# Mutational analysis of a nanobody interface with a HicA family toxin

The surface covered by the nanobody centred on a loop of the target, together with the neighbouring strands and one face of a helix. The target was a HicA family toxin from a type II toxin-antitoxin system of Hyphomicrobiales. All structures and outcomes were computed predictions, with nothing measured in the laboratory.

Target sequence: MAGKVPLLEQMRRNPRADWTIDDIARLCTEHQIELETPSRGSHYKAISPHIAGHLTIPAARPIKTPYIRSLVMMIDVHLELRRQASLGD

Starting nanobody, numbered sequentially rather than by an antibody scheme: EVQLVESGGGLVQPGGSLRLSCAASGFTISDYNMSWVRQAPGKGLEWVATITYTGKATDYVDSVKGRFTISRDNAKKSLYLQMNSLRAEDTAVYYCARLSFGFGSFDYRGQGTLVTVSS

Folding the sequences together gives this model.
């Protein structure tokens, strides 16, 4: 969409903003990342179909900056692996 | 020993449907993201679809989106690919593949099942 900064880029540019679990959920849905809700507490799991394992995100507000940076990095890897898979490895 | 065995391939007319199955043994399938990949005659491997180890998220190559559905049944140790609206370019040997605990690679795949889409 012209004129809009993608949510991934917003988080990359300002990981210190007051990001919420709802923001993380929107980002995950946008990129086909599963976000598994914890049965207890605030520790969510982000799960990419292209990356083995998961990223744990403690989402007690405020969500600490290193977790936003880790999520951005995970999605960057996820997108690159998807691109490589689509080109036929 | 890890084994993946694909089935359900065959000859089908354009616009038709097929459902592929993959039986897994020798490992805990619920620990692994699983994929379908395919190889058309004379071409390299092409990734088709992937599903998370929980079964809750999927992704597809753009050329099959809206036509193919990947699913899994961890209790039955099985992976599936529902293929609808088949086209001639879908002709290939289809493989079930396990995603390795590295980046972007598959450590095991089965023998494959042939899908031929022809009028």
């Amino acid at each position: 969409m012209a004129g809009k900064v993608p949510l991934l880029e917003q988080m990359r540019r300002n990981p210190r903003a007051d990001w919420t679990i709802d923001d993380i959920a929107r980002l995950c849905t946008e990129h086909q990342i599963e976000l598994e809700t914890p049965s207890r507490g605030s520790h969510y799991k982000a799960i990419s179909p292209h990356i083995a394992g998961h990223l744990t995100i403690p989402a007690a507000r405020p969500i600490k900056t290193p977790y936003i940076r880790s999520l951005v990095m995970m999605i960057d890897v996820h997108l690159e692996l998807r691109r490589q898979a689509s080109l036929g490895d | 020993e890890v084994q993946l065995v694909e089935s359900g391939g065959g000859l089908v007319q354009p616009g038709g449907s097929l459902r592929l199955s993959c039986a897994a043994s020798g490992f805990t399938i619920s620990d692994y993201n699983m994929s379908w990949v395919r190889q058309a005659p004379g071409k390299g491997l092409e990734w088709v679809a992937t599903i998370t180890y929980t079964g809750k998220a999927t992704d597809y190559v753009d050329s099959v989106k809206g036509r193919f559905t990947i699913s899994r049944d961890n209790a039955k140790k099985s992976l599936y690919l529902q293929m609808n609206s088949l086209r001639a370019e879908d002709t290939a040997v289809y493989y079930c593949a396990r995603l390795s605990f590295g980046f972007g690679s598959f450590d095991y795949r089965g023998q494959g099942t042939l899908v031929t889409v022809s009028s």

In the starting model, all three of the binder's complementarity-determining regions (CDRs) met the target loop around P49 and H50. CDR2 also reached the target's strand residue E34 and helix residue R82. Each candidate was made from the best design at that point, termed the baseline, and compared with it.

## N33→D, K56→T and F101→H

In CDR1, N33 hydrogen-bonded to the backbone of target S48, P49 and I51. K56 in CDR2 lay against target E34, and F101 in CDR3 against target A52. The variant was predicted to bind far worse and was dropped. It could not be placed reliably on the target. Aspartate lacks asparagine's hydrogen-bond donor, a possible cause, although the three mutations were not separated.

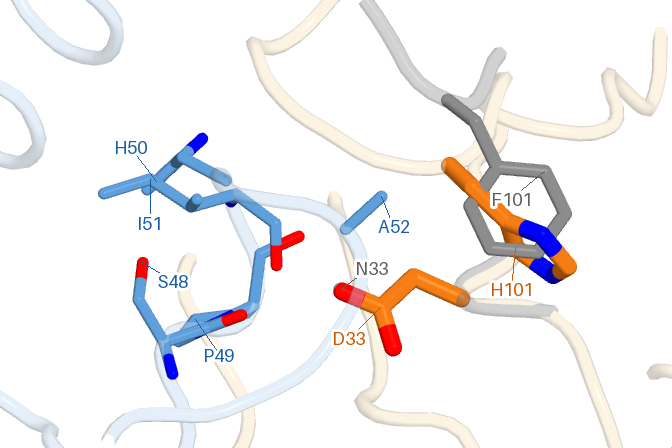
N33→D and F101→H overlaid on the earlier pose beside target S48 to A52, with old side chains gray, new ones orange and target residues blue. Each close-up shows one of several predicted models, with close polar atoms joined by dashes; the description keeps to bonds found in a majority of the models.

## A57→V

The CDR2 residue A57 rested against target E34. Following A57→V, the modelled complex was more stable, and this candidate became the baseline. Valine kept that contact and also reached target P49, suggesting that its branched side chain filled a small space between strand and loop.

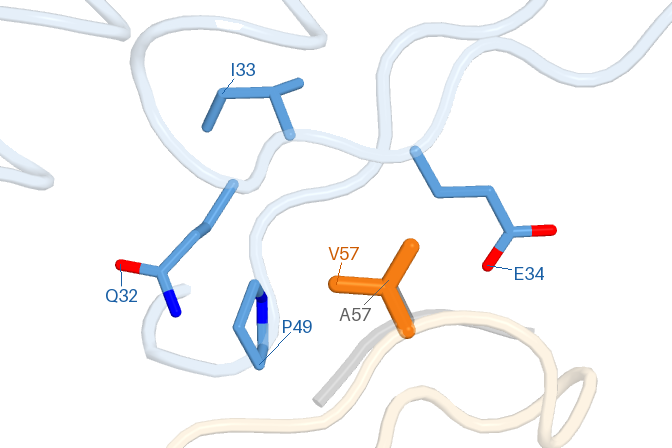
A57→V beside target Q32, I33, E34 and P49.

## D59→Y and L99→V

D59 in CDR2 formed a hydrogen bond with target H50 and a salt bridge with target R82, while L99 in CDR3 covered target H50, I51 and A52. The computed effect was strongly unfavorable for binding, and the pair was discarded. No dependable pose emerged. Removal of the charge, shortening of the leucine, or both could have been responsible.

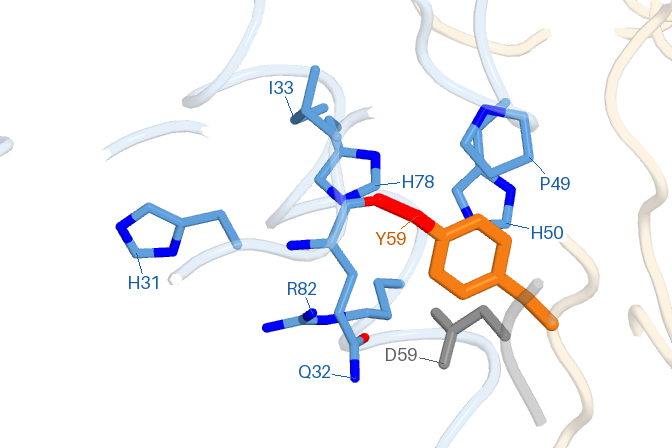
D59→Y among target residues including Q32, H50 and R82.

## N33→E and T54→R

Binder N33 held the target loop's backbone, and T54 in CDR2 hydrogen-bonded to target E34. The resulting nanobody was predicted to be a far looser binder than the baseline and was set aside. Its placement was uncertain. Glutamate cannot ordinarily donate hydrogen bonds, and arginine, though opposite in charge to target E34, may have been too long to replace threonine.

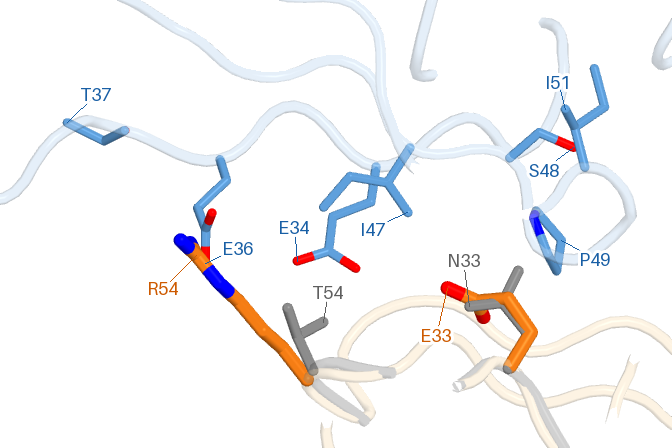
N33→E and T54→R overlaid on the earlier pose, near target E34, E36, S48, P49 and I51.

## L99→R and F101→L

Binder L99 lay across target H50, I51 and A52, the last of which also met binder F101. Relative to the baseline, the mutations seemed to disfavor complex formation in the model and were not kept. R99 hydrogen-bonded to target H50 but lost the other loop contacts, and binder D59 no longer packed against that histidine. Since L101 still met target A52, lost nonpolar packing at position 99 was the likelier, though unproven, cause.

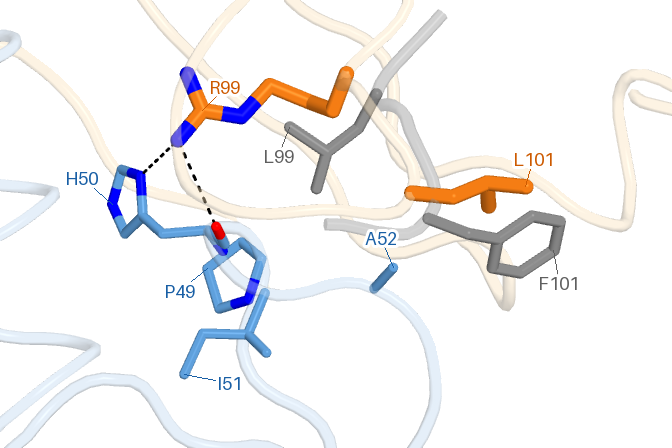
L99→R and F101→L beside target P49, H50, I51 and A52.

## D59→E

Binder D59 linked target H50 and R82, and this mutation lengthened it by one methylene group. The computed verdict was severely detrimental, so aspartate stayed. The model gave no trustworthy arrangement of the complex. Because the charge was preserved, the position probably depended on exactly where the carboxylate sat.

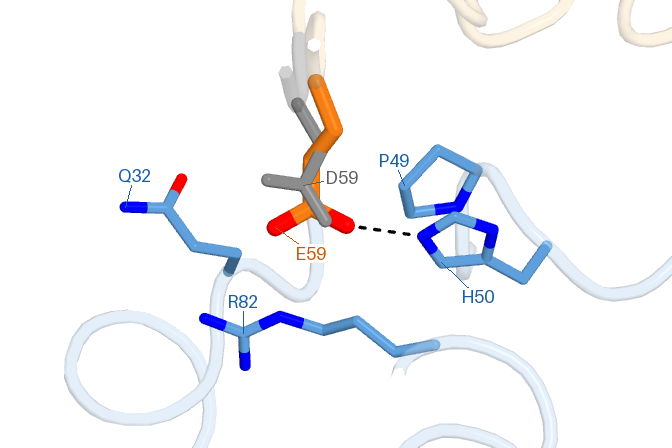
D59→E with target Q32, P49, H50 and R82.

## Y53→W

Y53 in CDR2 leaned on target I47 and hydrogen-bonded to target H54. The variant was expected to bind worse and was dropped. Tryptophan preserved the packing but lost the hydrogen bond, which a salt bridge gained between binder D62 and target R82 apparently did not offset.

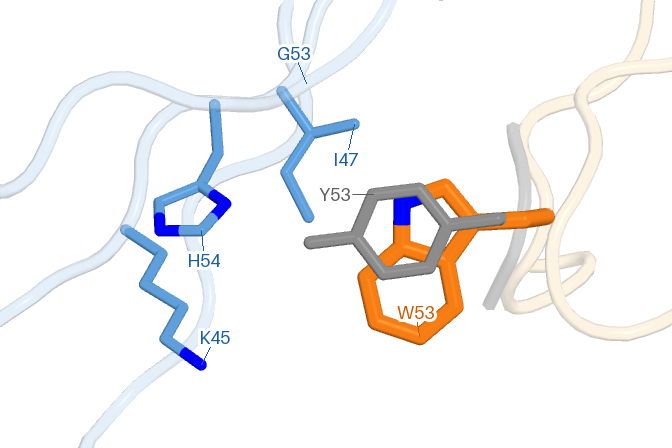
Y53→W near target K45, I47, G53 and H54.

## T50→Q and F103→I

T50 in CDR2 contacted target P49, and F103 in CDR3 contacted V77 on the target helix. Following these mutations, the predicted complex was less stable, and the baseline stood. Q50 additionally reached target H50, I103 shifted to target L81, and the backbone of binder Y60 lost its hydrogen bond to target R82. Either mutation might have disturbed the seating of the nanobody.

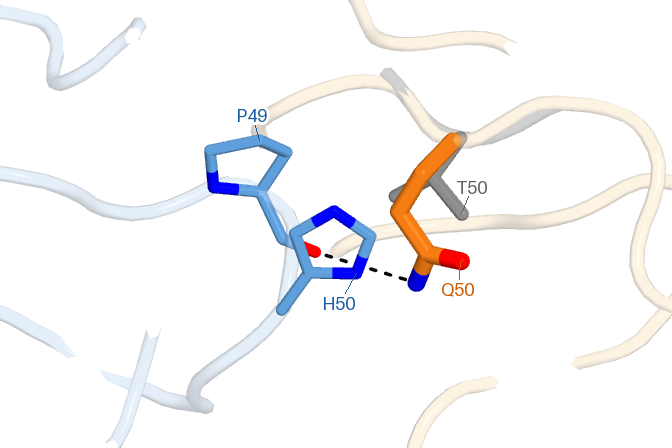
T50→Q beside target P49 and H50.

## V57→Y

Binder V57 sat between target E34 and P49. With tyrosine there, the nanobody was modelled as a looser binder than the baseline, so valine remained. The ring lay along target Q32, I33 and E34, away from P49, and was perhaps too large for the space that valine occupied.

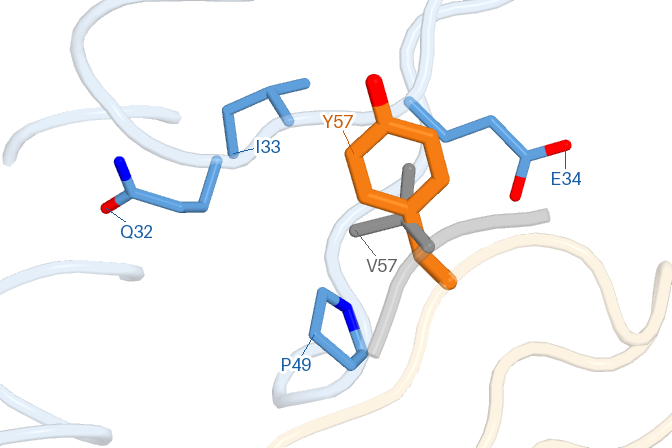
V57→Y with target Q32, I33, E34 and P49.

## N33→Y, T58→R and D59→G

Binder N33 bonded to the target loop, T58 in CDR2 only grazed target Q32, and binder D59 engaged target H50 and R82. Relative to the baseline, the combination was predicted to disfavor complex formation strongly and was rejected. No reliable binding geometry was found. Two hydrogen-bonding side chains had been replaced at once, and either loss might have sufficed.

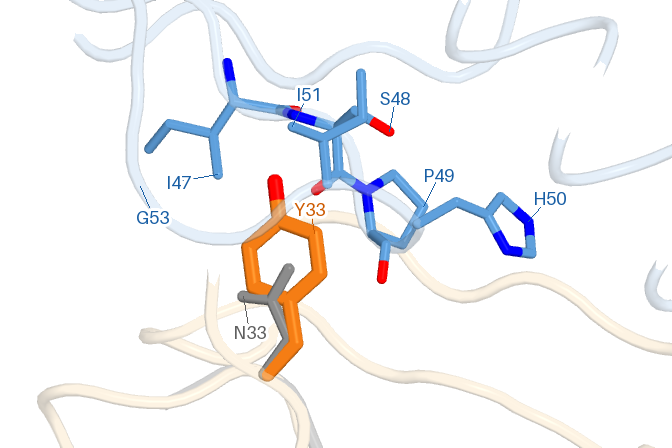
N33→Y overlaid on the earlier pose, near target I47 to I51 and G53.

## G102→I

G102 in CDR3 made only marginal contact with target A52. The predicted verdict was essentially inconsequential, and the baseline kept glycine. Isoleucine found no persistent partner on the target, which probably explained why its added bulk mattered so little.

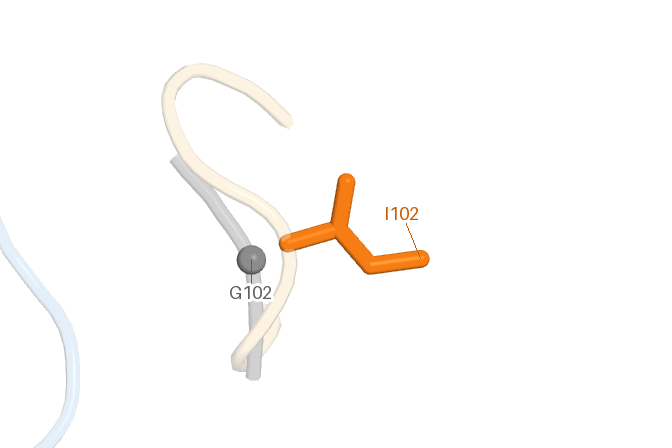
G102→I, with no target residue near enough to be drawn.

## F101→N

The ring of binder F101 rested on target A52. The variant showed neither a clear gain nor a clear loss in predicted binding and was not adopted. Asparagine scarcely reached that alanine, while binder D62 gained a salt bridge with target R82. The phenyl ring thus appeared dispensable, although the new bridge may have compensated.

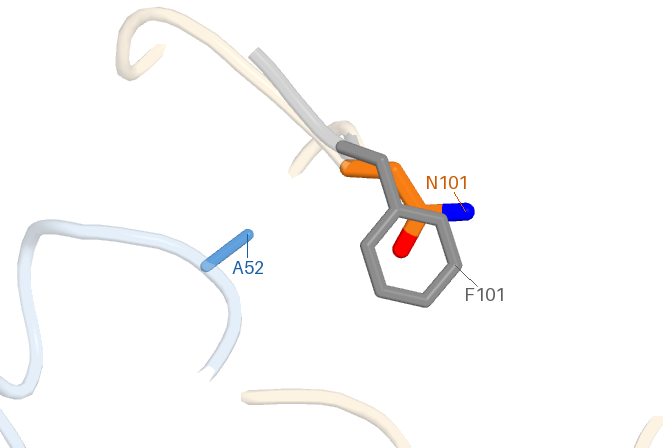
F101→N beside target A52.

## K56→R and F106→Y

Binder K56 lay against target E34, whereas F106 in CDR3 had no lasting target contact. Following the two mutations, the computed complex was more stable, and both entered the baseline. R56 formed salt bridges with target E34 and E36, as its broad guanidinium group is well suited to do. Y106 still had no regular partner, making arginine the more plausible contributor, although neither was tested alone.

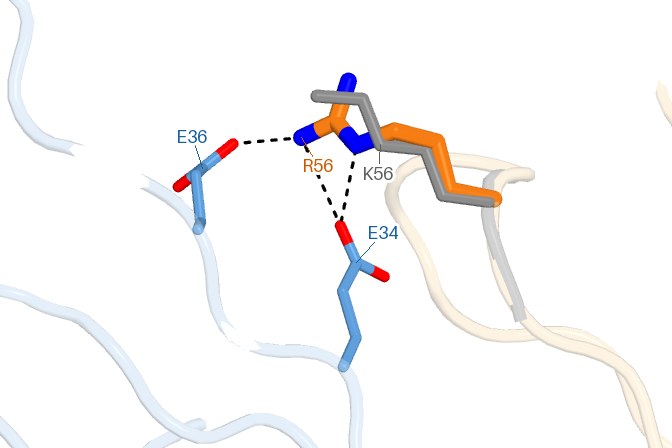
K56→R with target E34 and E36.

## D59→E in the R56 and Y106 background

Binder D59 now hydrogen-bonded to target Q32 as well as engaging target H50 and R82. The predicted effect of glutamate was again highly unfavorable for binding, and it was discarded. The pose was unresolved, suggesting that added salt bridges elsewhere had not relaxed the need for the shorter acid.

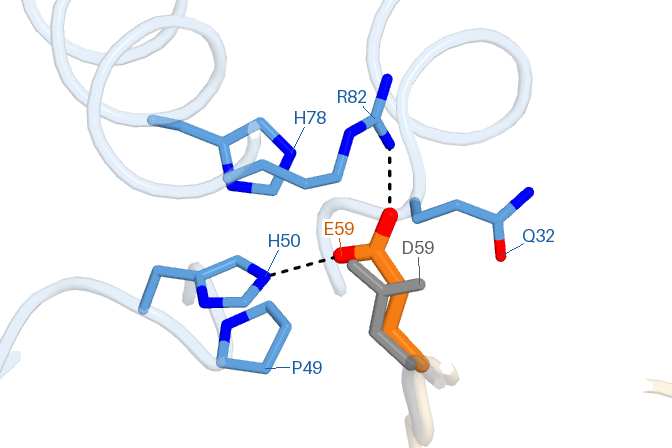
D59→E among target Q32, P49, H50, H78 and R82.

## D59→I

This mutation replaced the same binder aspartate, the partner of target Q32, H50 and R82, with a branched hydrocarbon. The product was predicted to be a much looser binder than the baseline and was not retained. No credible pose was obtained. Isoleucine's side chain can form neither hydrogen bonds nor salt bridges, and presumably left this polar site unsatisfied.

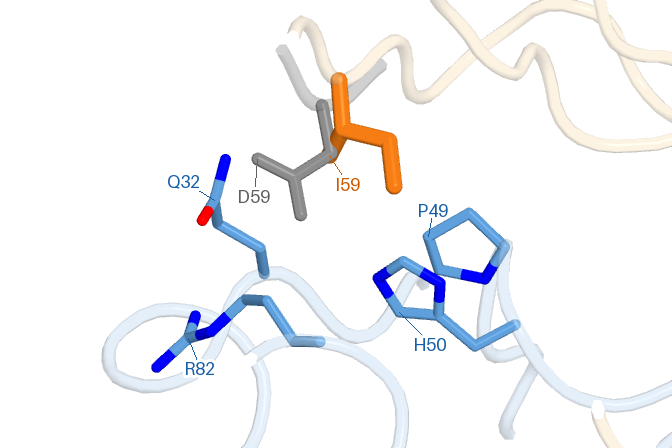
D59→I with target Q32, P49, H50 and R82.

## N33→S, T52→N and F103→L

Binder N33 bonded to the target loop's backbone, and binder F103 brushed target L81. T52 in CDR2 hydrogen-bonded to target E34 and contacted target I47 and P49. Relative to the baseline, the mutations seemed to disfavor the modelled complex greatly and were dropped.

S33 hardly reached the loop, N52 lost target I47, and binder L99 lost target I51. L103 gained a backbone hydrogen bond with target H50 and packed against target H50, L81 and A85, but this apparently could not make up for those losses.

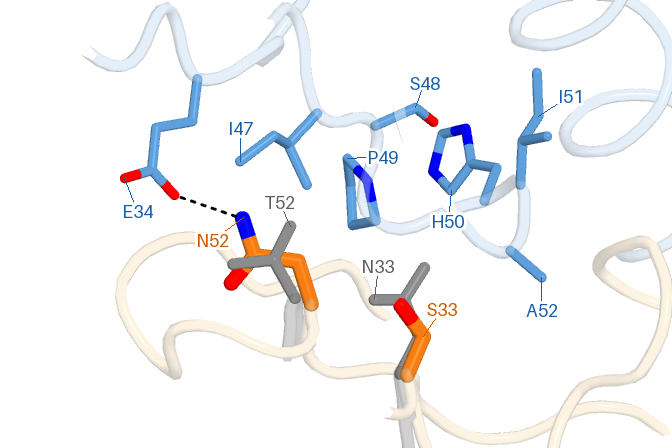
T52→N and N33→S near target E34 and I47 to A52.

## T58→A, S100→G and F101→W

The backbone of binder T58 hydrogen-bonded to target Q32. In CDR3, S100 skimmed target A52 and F101 rested on it. The computed verdict was beneficial, and all three mutations joined the baseline.

W101 spanned target A52 and G53, while A58 and G100 made only faint contacts. Binder T50 gained a hydrogen bond to the backbone of target P49 and packing against target H50. Framework L45 formed a backbone hydrogen bond with target D89, although binder V57 lost target P49. The larger ring or a small resettling of the interface may have helped, but no single mutation could be credited.

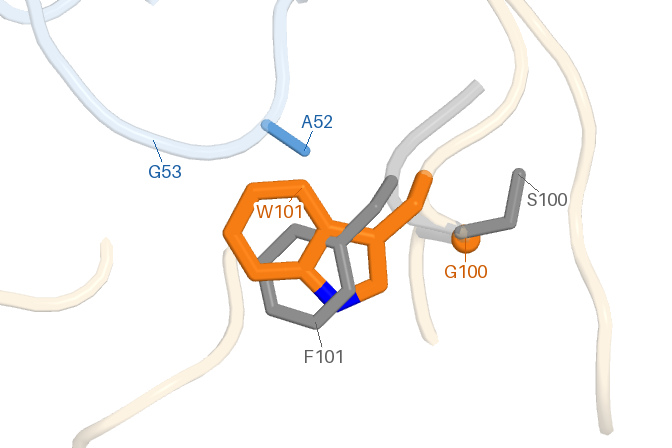
F101→W and S100→G beside target A52 and G53.

## N33→I, R56→K and G104→I

Binder N33 hydrogen-bonded to the target loop, binder R56 paired with target E34 and E36, and G104 in CDR3 lightly touched target L81. The variant was predicted to bind far worse and was dropped.

I33 contacted target P49 and I51 without hydrogen bonds, K56 made no salt bridges, and I104 remained peripheral. Other contacts rearranged, with binder L45 losing target D89 and binder Y53 switching its hydrogen bond from target H54 to G53. The polar interactions lost at positions 33 and 56 offered a likely explanation, though their shares were unknown.

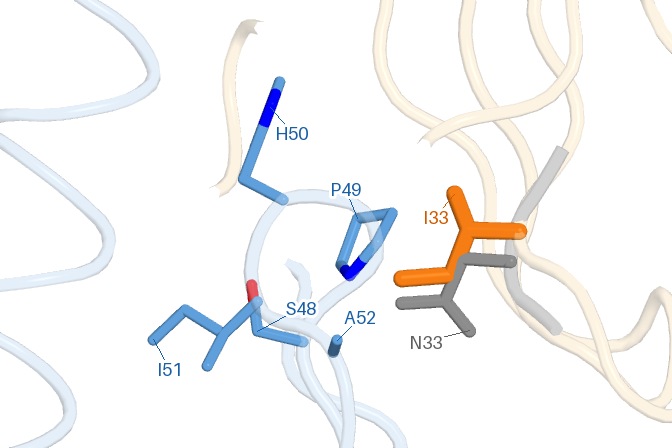
N33→I beside target S48, P49, H50, I51 and A52.

## V57→N, L99→V and W101→K

Binder V57 contacted target Q32 and E34, while binder L99 and W101 together covered target H50 to G53. Following these mutations, the predicted complex was much less stable, and the baseline was retained. N57 hydrogen-bonded to the backbone of target Q32, but V99 and K101 made only glancing contact with the loop, and binder T50 lost its recently gained interactions. Reduced nonpolar coverage of the loop probably outweighed the new bond.

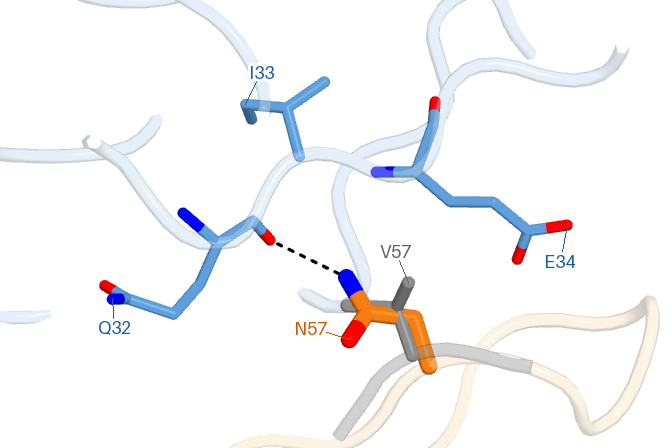
V57→N with target Q32, I33 and E34.

## The final design

The best design carried K56→R, A57→V, T58→A, S100→G, F101→W and F106→Y. It was predicted to bind far better than the starting nanobody, and its interface was modelled with confidence.

Final sequence: EVQLVESGGGLVQPGGSLRLSCAASGFTISDYNMSWVRQAPGKGLEWVATITYTGRVADYVDSVKGRFTISRDNAKKSLYLQMNSLRAEDTAVYYCARLGWGFGSYDYRGQGTLVTVSS

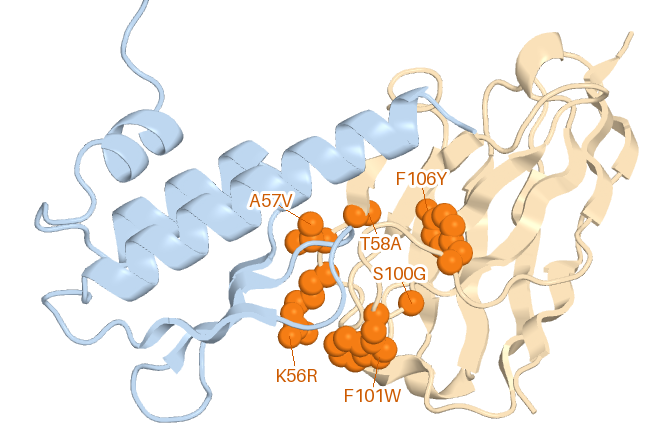
The final complex, with the target pale blue, the binder pale orange and side chains that differed from the start as orange spheres.

## What the predictions favored

The predictions favored short, precisely placed polar side chains facing the target loop. The clearest case was aspartate at binder position 59, between target H50 and R82, where even glutamate was poorly tolerated. Asparagine at binder position 33 appeared similarly suited to the loop's backbone: every candidate lacking it fared far worse, although each carried other mutations.

Along the target strands, the favored binder had arginine at 56 facing the glutamates, a compact valine at 57, and tyrosine at 53 bonding to target H54. It also kept threonines at 50, 52 and 54, which were changed only in combinations. In CDR3, leucine at 99 and tryptophan at 101 covered the loop and phenylalanine at 103 met the helix, with some latitude at 101 and 102.

The changes to avoid were replacing binder D59 or N33, placing a bulky ring at 57 or tryptophan at 53 and, less certainly, shortening or charging L99. Predicted gains came from preserving the central hydrogen bonds while adding packing and complementary charge around them.